# Tuning a nanobody against a DUF5839 family protein

A methionine sits on a β-strand of the target, a DUF5839 family protein from *Liquorilactobacillus hordei*. Its flexible side chain belongs to a largely hydrophobic site that also holds several lysines and an aspartate. The binder is a 124-residue nanobody (VHH). All structures and binding effects here are computed, not measured.

Target sequence: MYTSINTILAKHLANDKIYMWFIPKGIGRSRAKIGKIAYVATTHGTKTVKIVGVANVKHASKKFKNVFKILD

Starting nanobody sequence: QVQLQESGGGLVQAGGSLRLSCAASGRTSSINSMGWFRQAPGKEREFVATVSWSLGPTVYADFVKGRFTLSRDNAKNMVYLQMNSLKPEDTAVYYCGADIGEEMSMRASDYAYWGQGTQVTVSS

In silico complex, binder last:
Amino acid sequence: MYTSINTILAKHLANDKIYMWFIPKGIGRSRAKIGKIAYVATTHGTKTVKIVGVANVKHASKKFKNVFKILD
Amino acid sequence: QVQLQESGGGLVQAGGSLRLSCAASGRTSSINSMGWFRQAPGKEREFVATVSWSLGPTVYADFVKGRFTLSRDNAKNMVYLQMNSLKPEDTAVYYCGADIGEEMSMRASDYAYWGQGTQVTVSS
Repeated sequence: MYTSINTILAKHLANDKIYMWFIPKGIGRSRAKIGKIAYVATTHGTKTVKIVGVANVKHASKKFKNVFKILD
Repeated sequence: QVQLQESGGGLVQAGGSLRLSCAASGRTSSINSMGWFRQAPGKEREFVATVSWSLGPTVYADFVKGRFTLSRDNAKNMVYLQMNSLKPEDTAVYYCGADIGEEMSMRASDYAYWGQGTQVTVSS
């Protein structure tokens, strides 16, 4: 069964803590794959993260800050 | 404090399946995430999988490659690790850990509470 995704689980490159970000429609959710790099919103501005998981989380847009871009 | 108890380990032939369970008790409201780690003889404890307690998303180690599925039952304070397509290199003691921090983690040192472990042995 194909499950749509709206959330990445990712870590900053320098540590193993895992955080979650919402993937807005239109930025290429299909490119959200484990191992890819993304630019994400944080309280300290835009940061680079490595994707370690993907998910579909209810109300993710209200829970998490946005992914801005998913790199190839 | 949180107490964790693993069960479900055993001996299985390669290609077989096992389902591990981890029961949490005590101050379980403090749990942020629950995870599985494994330790084979002569090796360091290795991350297998973790799940967000309140939200449900999971992260798996690369070697899992879809063979294991981590799930939770918050009403019973349980997590389960369904292990399919088992290989001899999966042989290890499997430990359940509870992380009470604010973020999930792949690093064993970030987990505050541990069970005693359950042995999984996969024969060729």

Numbering is sequential along each chain and follows no antibody scheme. In the starting model, the binder's CDR2 loop lays L55, P57 and V59 across a patch that includes target L9, I18 and M20. In CDR3, binder M104 and M106 form backbone hydrogen bonds with target I18 and D16, while binder D110 makes a salt bridge with target K17. Each round tests a change to the current lead, the best design so far.

## Round 1: L55F+S105T

L55F+S105T in the binder is expected to lower affinity for the target sharply. In the starting design, binder L55 rests against target M20, K63 and F64, and binder S105 hydrogen-bonds to the backbone of target D16. The variant has no reliable pose. Both substitutions add bulk at contact points, so crowding is plausible, but this round cannot separate their effects.

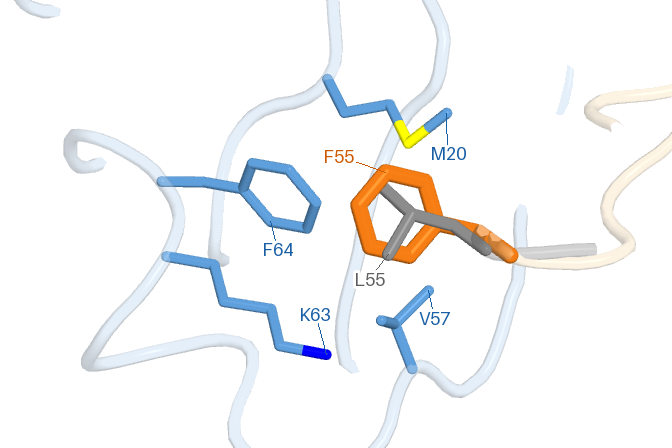
Binder L55F, with the old side chain in gray, the new one in orange, and target M20, V57, K63 and F64 in blue. These views use one predicted model apiece and draw its polar contacts as dashes; the discussion ignores those that don't recur across predictions.

## Round 2: M104E

The M104E variant shows greatly reduced predicted binding. Binder M104 lies against target L9 and I18 and pairs its backbone with that of I18. With glutamate there, the nanobody cannot be placed with confidence. Glutamate offers the same backbone groups, so the likely problem is the cost of burying a charge among hydrocarbon side chains.

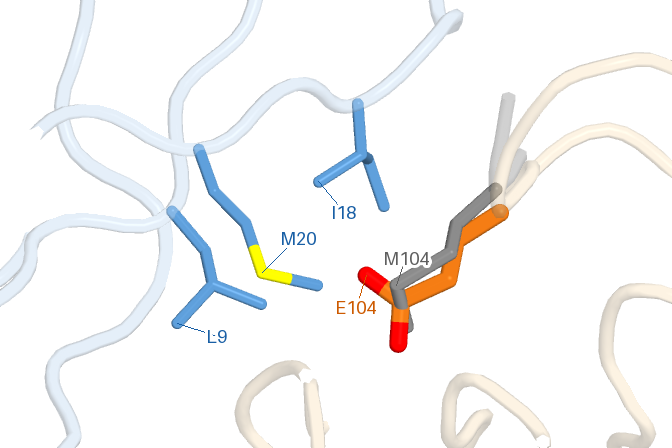
Binder M104E, overlaid on the earlier design's pose, with target L9, I18 and M20.

## Round 3: S52N

Swap in S52N and the nanobody ends up a stronger predicted binder, becoming the current lead. This CDR2 position only grazes target M20, both before and after. Asparagine's amide might help organize the loop through internal hydrogen bonds, but the target contacts do not explain the gain.

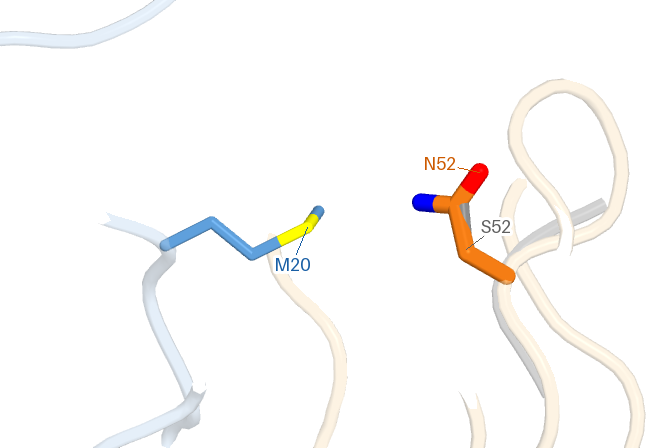
Binder S52N beside target M20.

## Round 4: T50Q

With the current lead as the baseline, T50Q lowers modelled affinity steeply. Binder T50, in CDR2, makes only glancing contact with target I18, and the glutamine variant yields no dependable complex. A lightly contacting position need not have room to spare, and the longer side chain may crowd its neighbours.

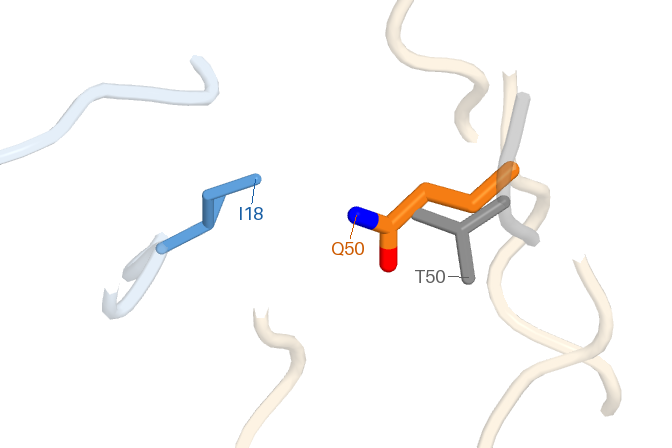
Binder T50Q beside target I18.

## Round 5: L55V

For L55V, the computed verdict is a large destabilization of binding. In the current lead, binder L55 meets target M20 and K63, whereas valine leaves the pose unresolved. Valine is also hydrophobic, but it is shorter and branches closer to the backbone, so it may fail to reach the same surface.

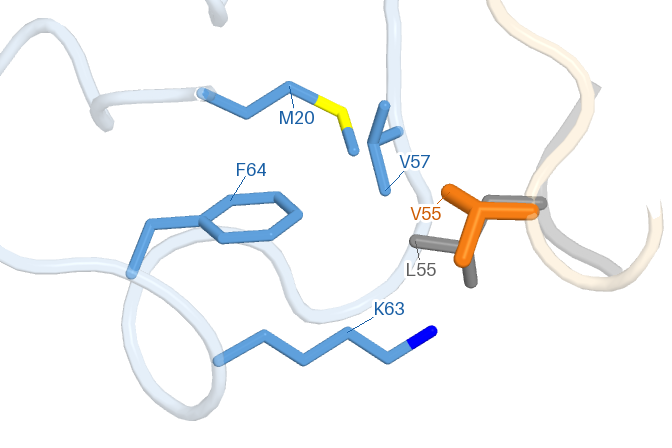
Binder L55V with target M20, V57, K63 and F64.

## Round 6: N52A

N52A in the binder is expected to weaken affinity severely. Binder N52 merely brushes target M20, yet the alanine variant has no convincing placement. So faint a contact hardly accounts for the loss. Serine and asparagine can both form side-chain hydrogen bonds and alanine cannot, which suggests that a polar group here supports the shape of CDR2.

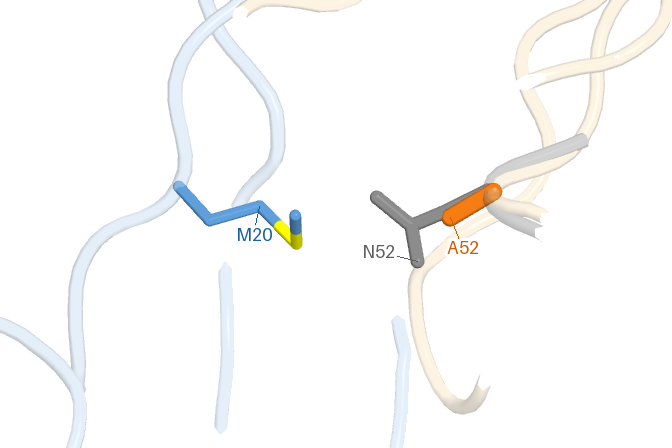
Binder N52A, overlaid on the earlier design's pose, with target M20.

## Round 7: P57H

The P57H variant shows far poorer binding in the prediction. Binder P57 nestles among target L9, M20, A55 and V57, and no trustworthy pose emerges with histidine. Proline supplies a compact nonpolar ring and restrains the backbone. A larger, more polar side chain could spoil both the fit and the loop geometry.

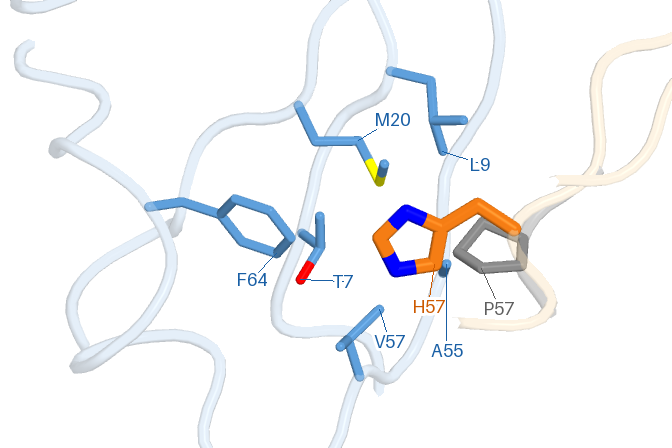
Binder P57H, overlaid on the earlier design's pose, with target T7, L9, M20, A55, V57 and F64.

## Round 8: M106F

Swap in M106F and the nanobody is predicted to bind more tightly, so the substitution joins S52N in the current lead. Like the methionine it replaces, binder F106 contacts target K11, D16, I18 and V52 and keeps the backbone hydrogen bond with D16. Binder E103 also regains a contact with target K17 seen in the starting design. Since position 106 keeps the same partners, the benefit may come from a broad, rigid ring covering them more fully, with less flexibility to lose on binding.

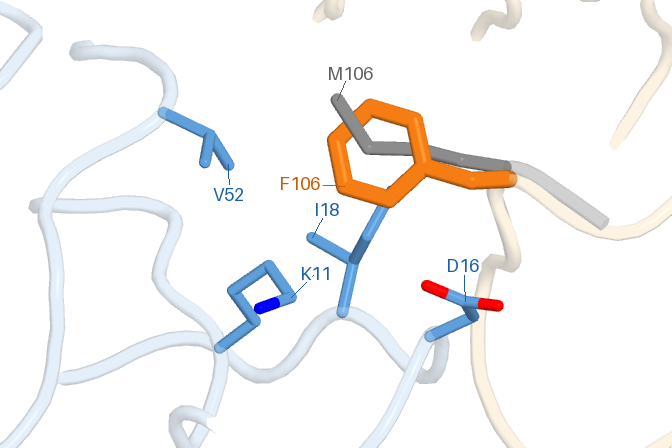
Binder M106F with target K11, D16, I18 and V52.

## Round 9: S105D

Relative to the current lead, S105D greatly lowers predicted affinity. Binder S105, in CDR3, hydrogen-bonds to the backbone of target D16, while the aspartate variant cannot be positioned reliably. A carboxylate cannot donate a hydrogen bond as serine's hydroxyl can, and it would put negative charge near the target's own aspartate. Either could contribute.

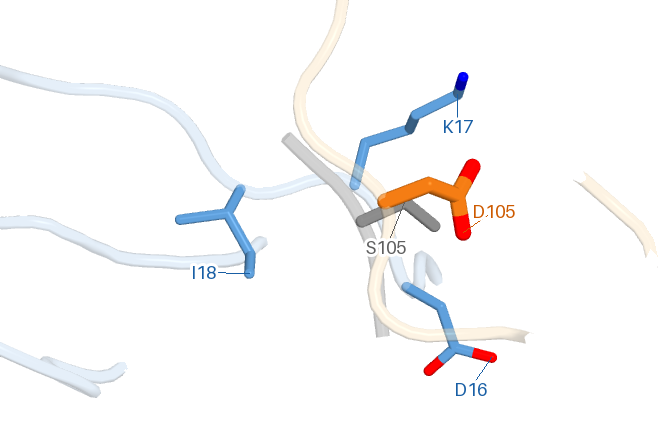
Binder S105D, overlaid on the earlier design's pose, with target D16, K17 and I18.

## Round 10: R107N

For R107N, the modelled verdict is destabilizing for binding. Binder R107, in CDR3, lies against target D16, which asparagine scarcely reaches. A long, positively charged side chain is a natural neighbour for aspartate, so the loss probably reflects shorter reach, missing charge or both.

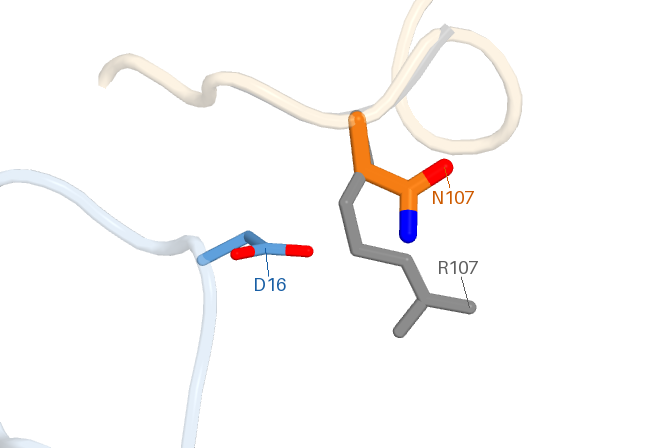
Binder R107N beside target D16.

## Round 11: L55I

L55I in the binder is expected to cut affinity drastically. Leucine here touches target M20, K63 and F64, but its isomer gives no credible complex. Isoleucine matches leucine in size while branching at the β-carbon, as valine does. Taken together, the two substitutions suggest that this position depends on leucine's shape as well as its hydrophobicity.

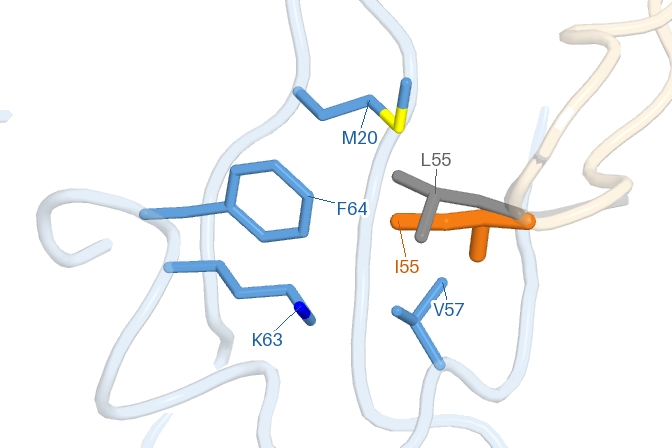
Binder L55I, overlaid on the earlier design's pose, with target M20, V57, K63 and F64.

## Round 12: F106L

The F106L variant shows reduced computed binding. Leucine retains the contacts with target K11, D16 and I18, along with the backbone hydrogen bond, but no longer reaches target V52. Next door, binder S105 loses its hydrogen bond to the backbone of target D16. Both methionine and phenylalanine reach target V52, so spanning the whole patch appears to matter, and may also steady the neighbouring serine.

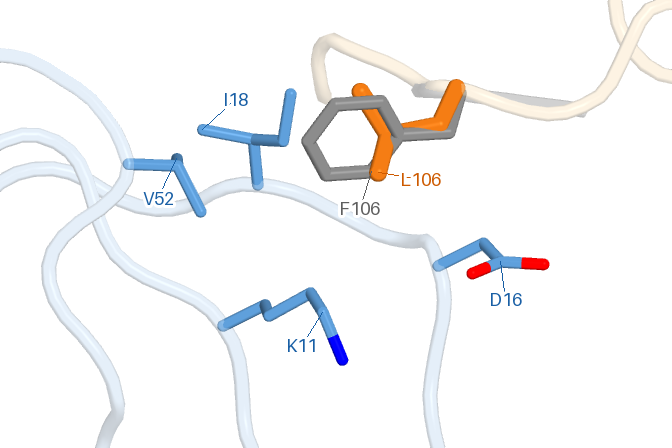
Binder F106L with target K11, D16, I18 and V52.

## Round 13: N52L

Swap in N52L and the nanobody ends up a much weaker predicted binder. Asparagine's slight contact with target M20 gives way to an uncertain pose. Leucine is close to asparagine in size and might seem a good partner for methionine. However, small and large nonpolar side chains both fare badly here, strengthening the inference that binder position 52 needs a polar group.

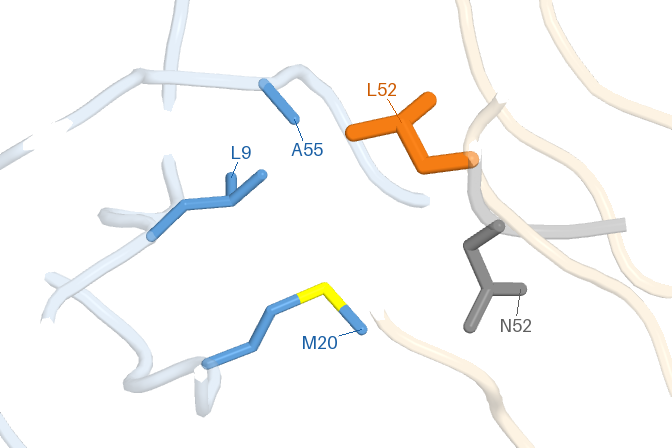
Binder N52L with target L9, M20 and A55.

## Round 14: S105T

Against the current lead, S105T lowers expected affinity by a wide margin. Threonine keeps a hydroxyl that could in principle reproduce serine's bond to the backbone of target D16, yet no reliable pose results. Its extra methyl may crowd the site or alter the loop. Aspartate is also larger than serine, so limited space fits both results. S105T alone might therefore account for round 1, leaving the effect of L55F unknown.

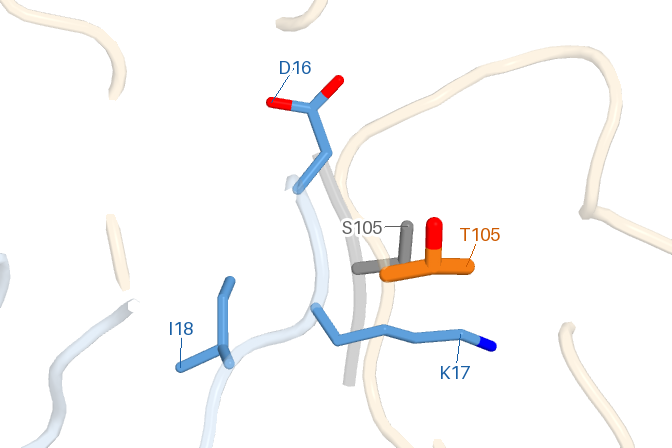
Binder S105T, overlaid on the earlier design's pose, with target D16, K17 and I18.

## Round 15: P57Y

For P57Y, the predicted verdict is strongly destabilizing. Binder P57 still sits against target L9, M20, A55 and V57, while the tyrosine variant has no well-defined placement. Tyrosine offers more nonpolar surface than histidine but likewise fares poorly, pointing to excess bulk or the loss of proline's backbone restraint as a shared cause.

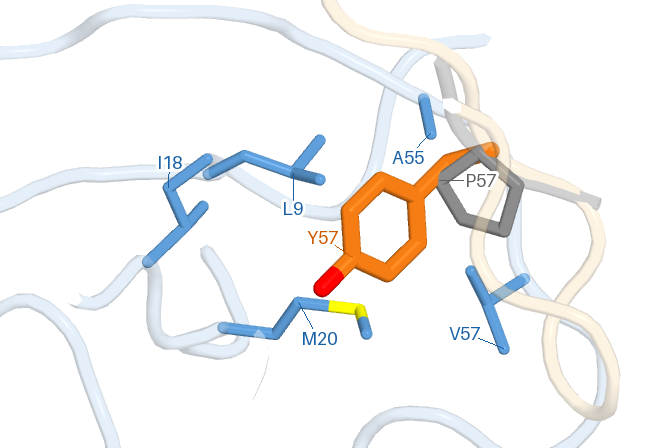
Binder P57Y, overlaid on the earlier design's pose, with target L9, I18, M20, A55 and V57.

## Round 16: E102K

E102K in the binder is expected to raise affinity for the target, and it is carried into the current lead. Neither residue at this CDR3 position keeps a consistent contact with the target, so direct interactions do not explain the result. Reversing the charge might change the loop's preferred conformation.

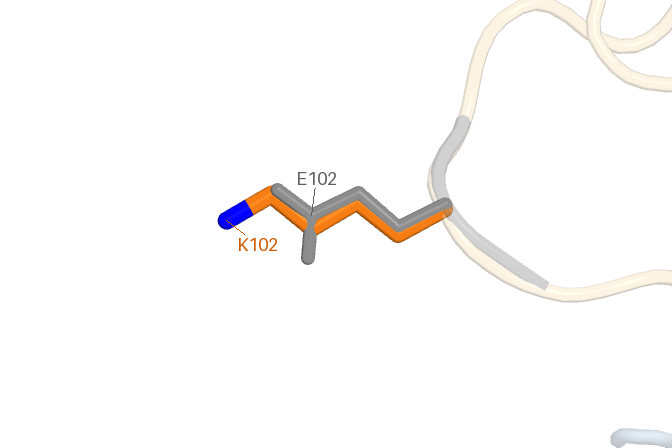
Binder E102K, with no target residue close enough to draw.

## Round 17: M34I+D99N

The M34I+D99N variant shows improved predicted binding and becomes the current lead. Binder positions 34, in CDR1, and 99, in CDR3, have no persistent target contact before or after. Altered packing within the nanobody or removal of a negative charge could act indirectly, but the contacts offer no explanation, and neither substitution can be credited alone.

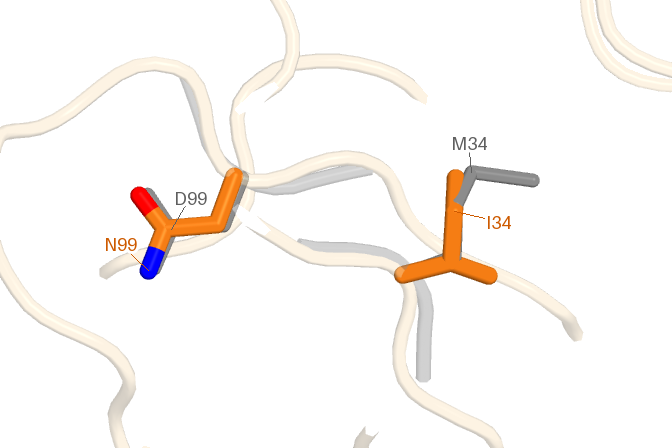
Binder M34I+D99N, with no target residue close enough to draw.

## Round 18: D110S

Swap in D110S and the nanobody is modelled as a weaker binder. Binder D110, in CDR3, forms a salt bridge with target K17, whereas serine makes no lasting target contact. Binder E103 picks up a salt bridge to the same lysine, but that replacement apparently does not make up for the original pair.

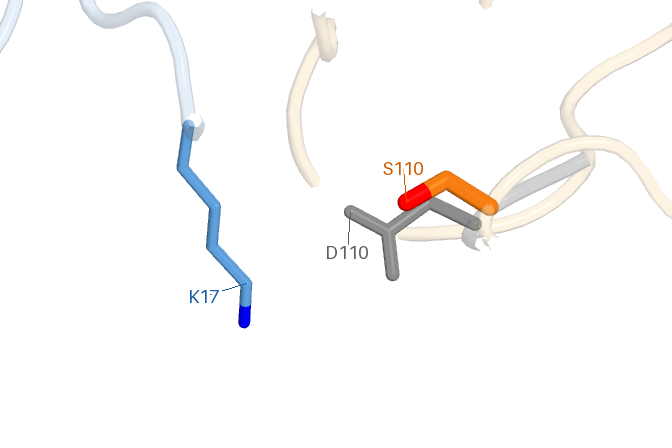
Binder D110S beside target K17.

## The final design

The best design overall is the lead from round 17, carrying M34I+S52N+D99N+E102K+M106F. It is predicted to bind far better than the starting nanobody, and its interface is modelled with confidence.

Final sequence: QVQLQESGGGLVQAGGSLRLSCAASGRTSSINSIGWFRQAPGKEREFVATVNWSLGPTVYADFVKGRFTLSRDNAKNMVYLQMNSLKPEDTAVYYCGANIGKEMSFRASDYAYWGQGTQVTVSS

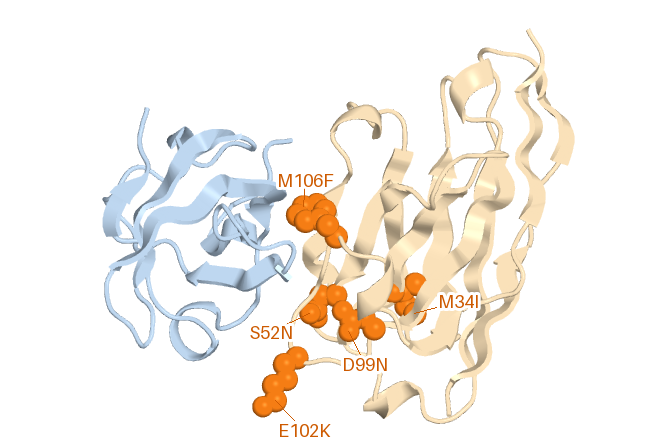
The whole final complex, with the target in pale blue, the binder in pale orange and the side chains that differ from the start as orange spheres.

## What this target wants from a binder

The predictions favor closely fitted nonpolar side chains in CDR2. Binder L55 covers target M20, V57 and K63, and binder P57 covers target L9, M20, A55 and V57. Binder V59, which is never varied, extends the patch to target I18 and V52. Binder position 52 does best with a modestly sized polar residue, asparagine ahead of serine.

In CDR3, they favor backbone pairing with target I18 and D16, supported by a hydrophobic residue at binder position 104, serine at 105 and phenylalanine at 106. Complementary charges complete the final interface, where binder R107 forms a salt bridge with target D16 and binder D110 with target K17. Binder E103 rests against target K17 and Y19. Away from the contacts, E102K and the pair M34I+D99N are favored for reasons that remain unclear.

On the binder, the predictions argue against β-branching at 55, aromatic rings at 57, nonpolar residues at 52, glutamine at 50, negative charge at 104 and added bulk at 105. They also disfavor shortening the reach of 106 or giving up the charged residues at 107 and 110.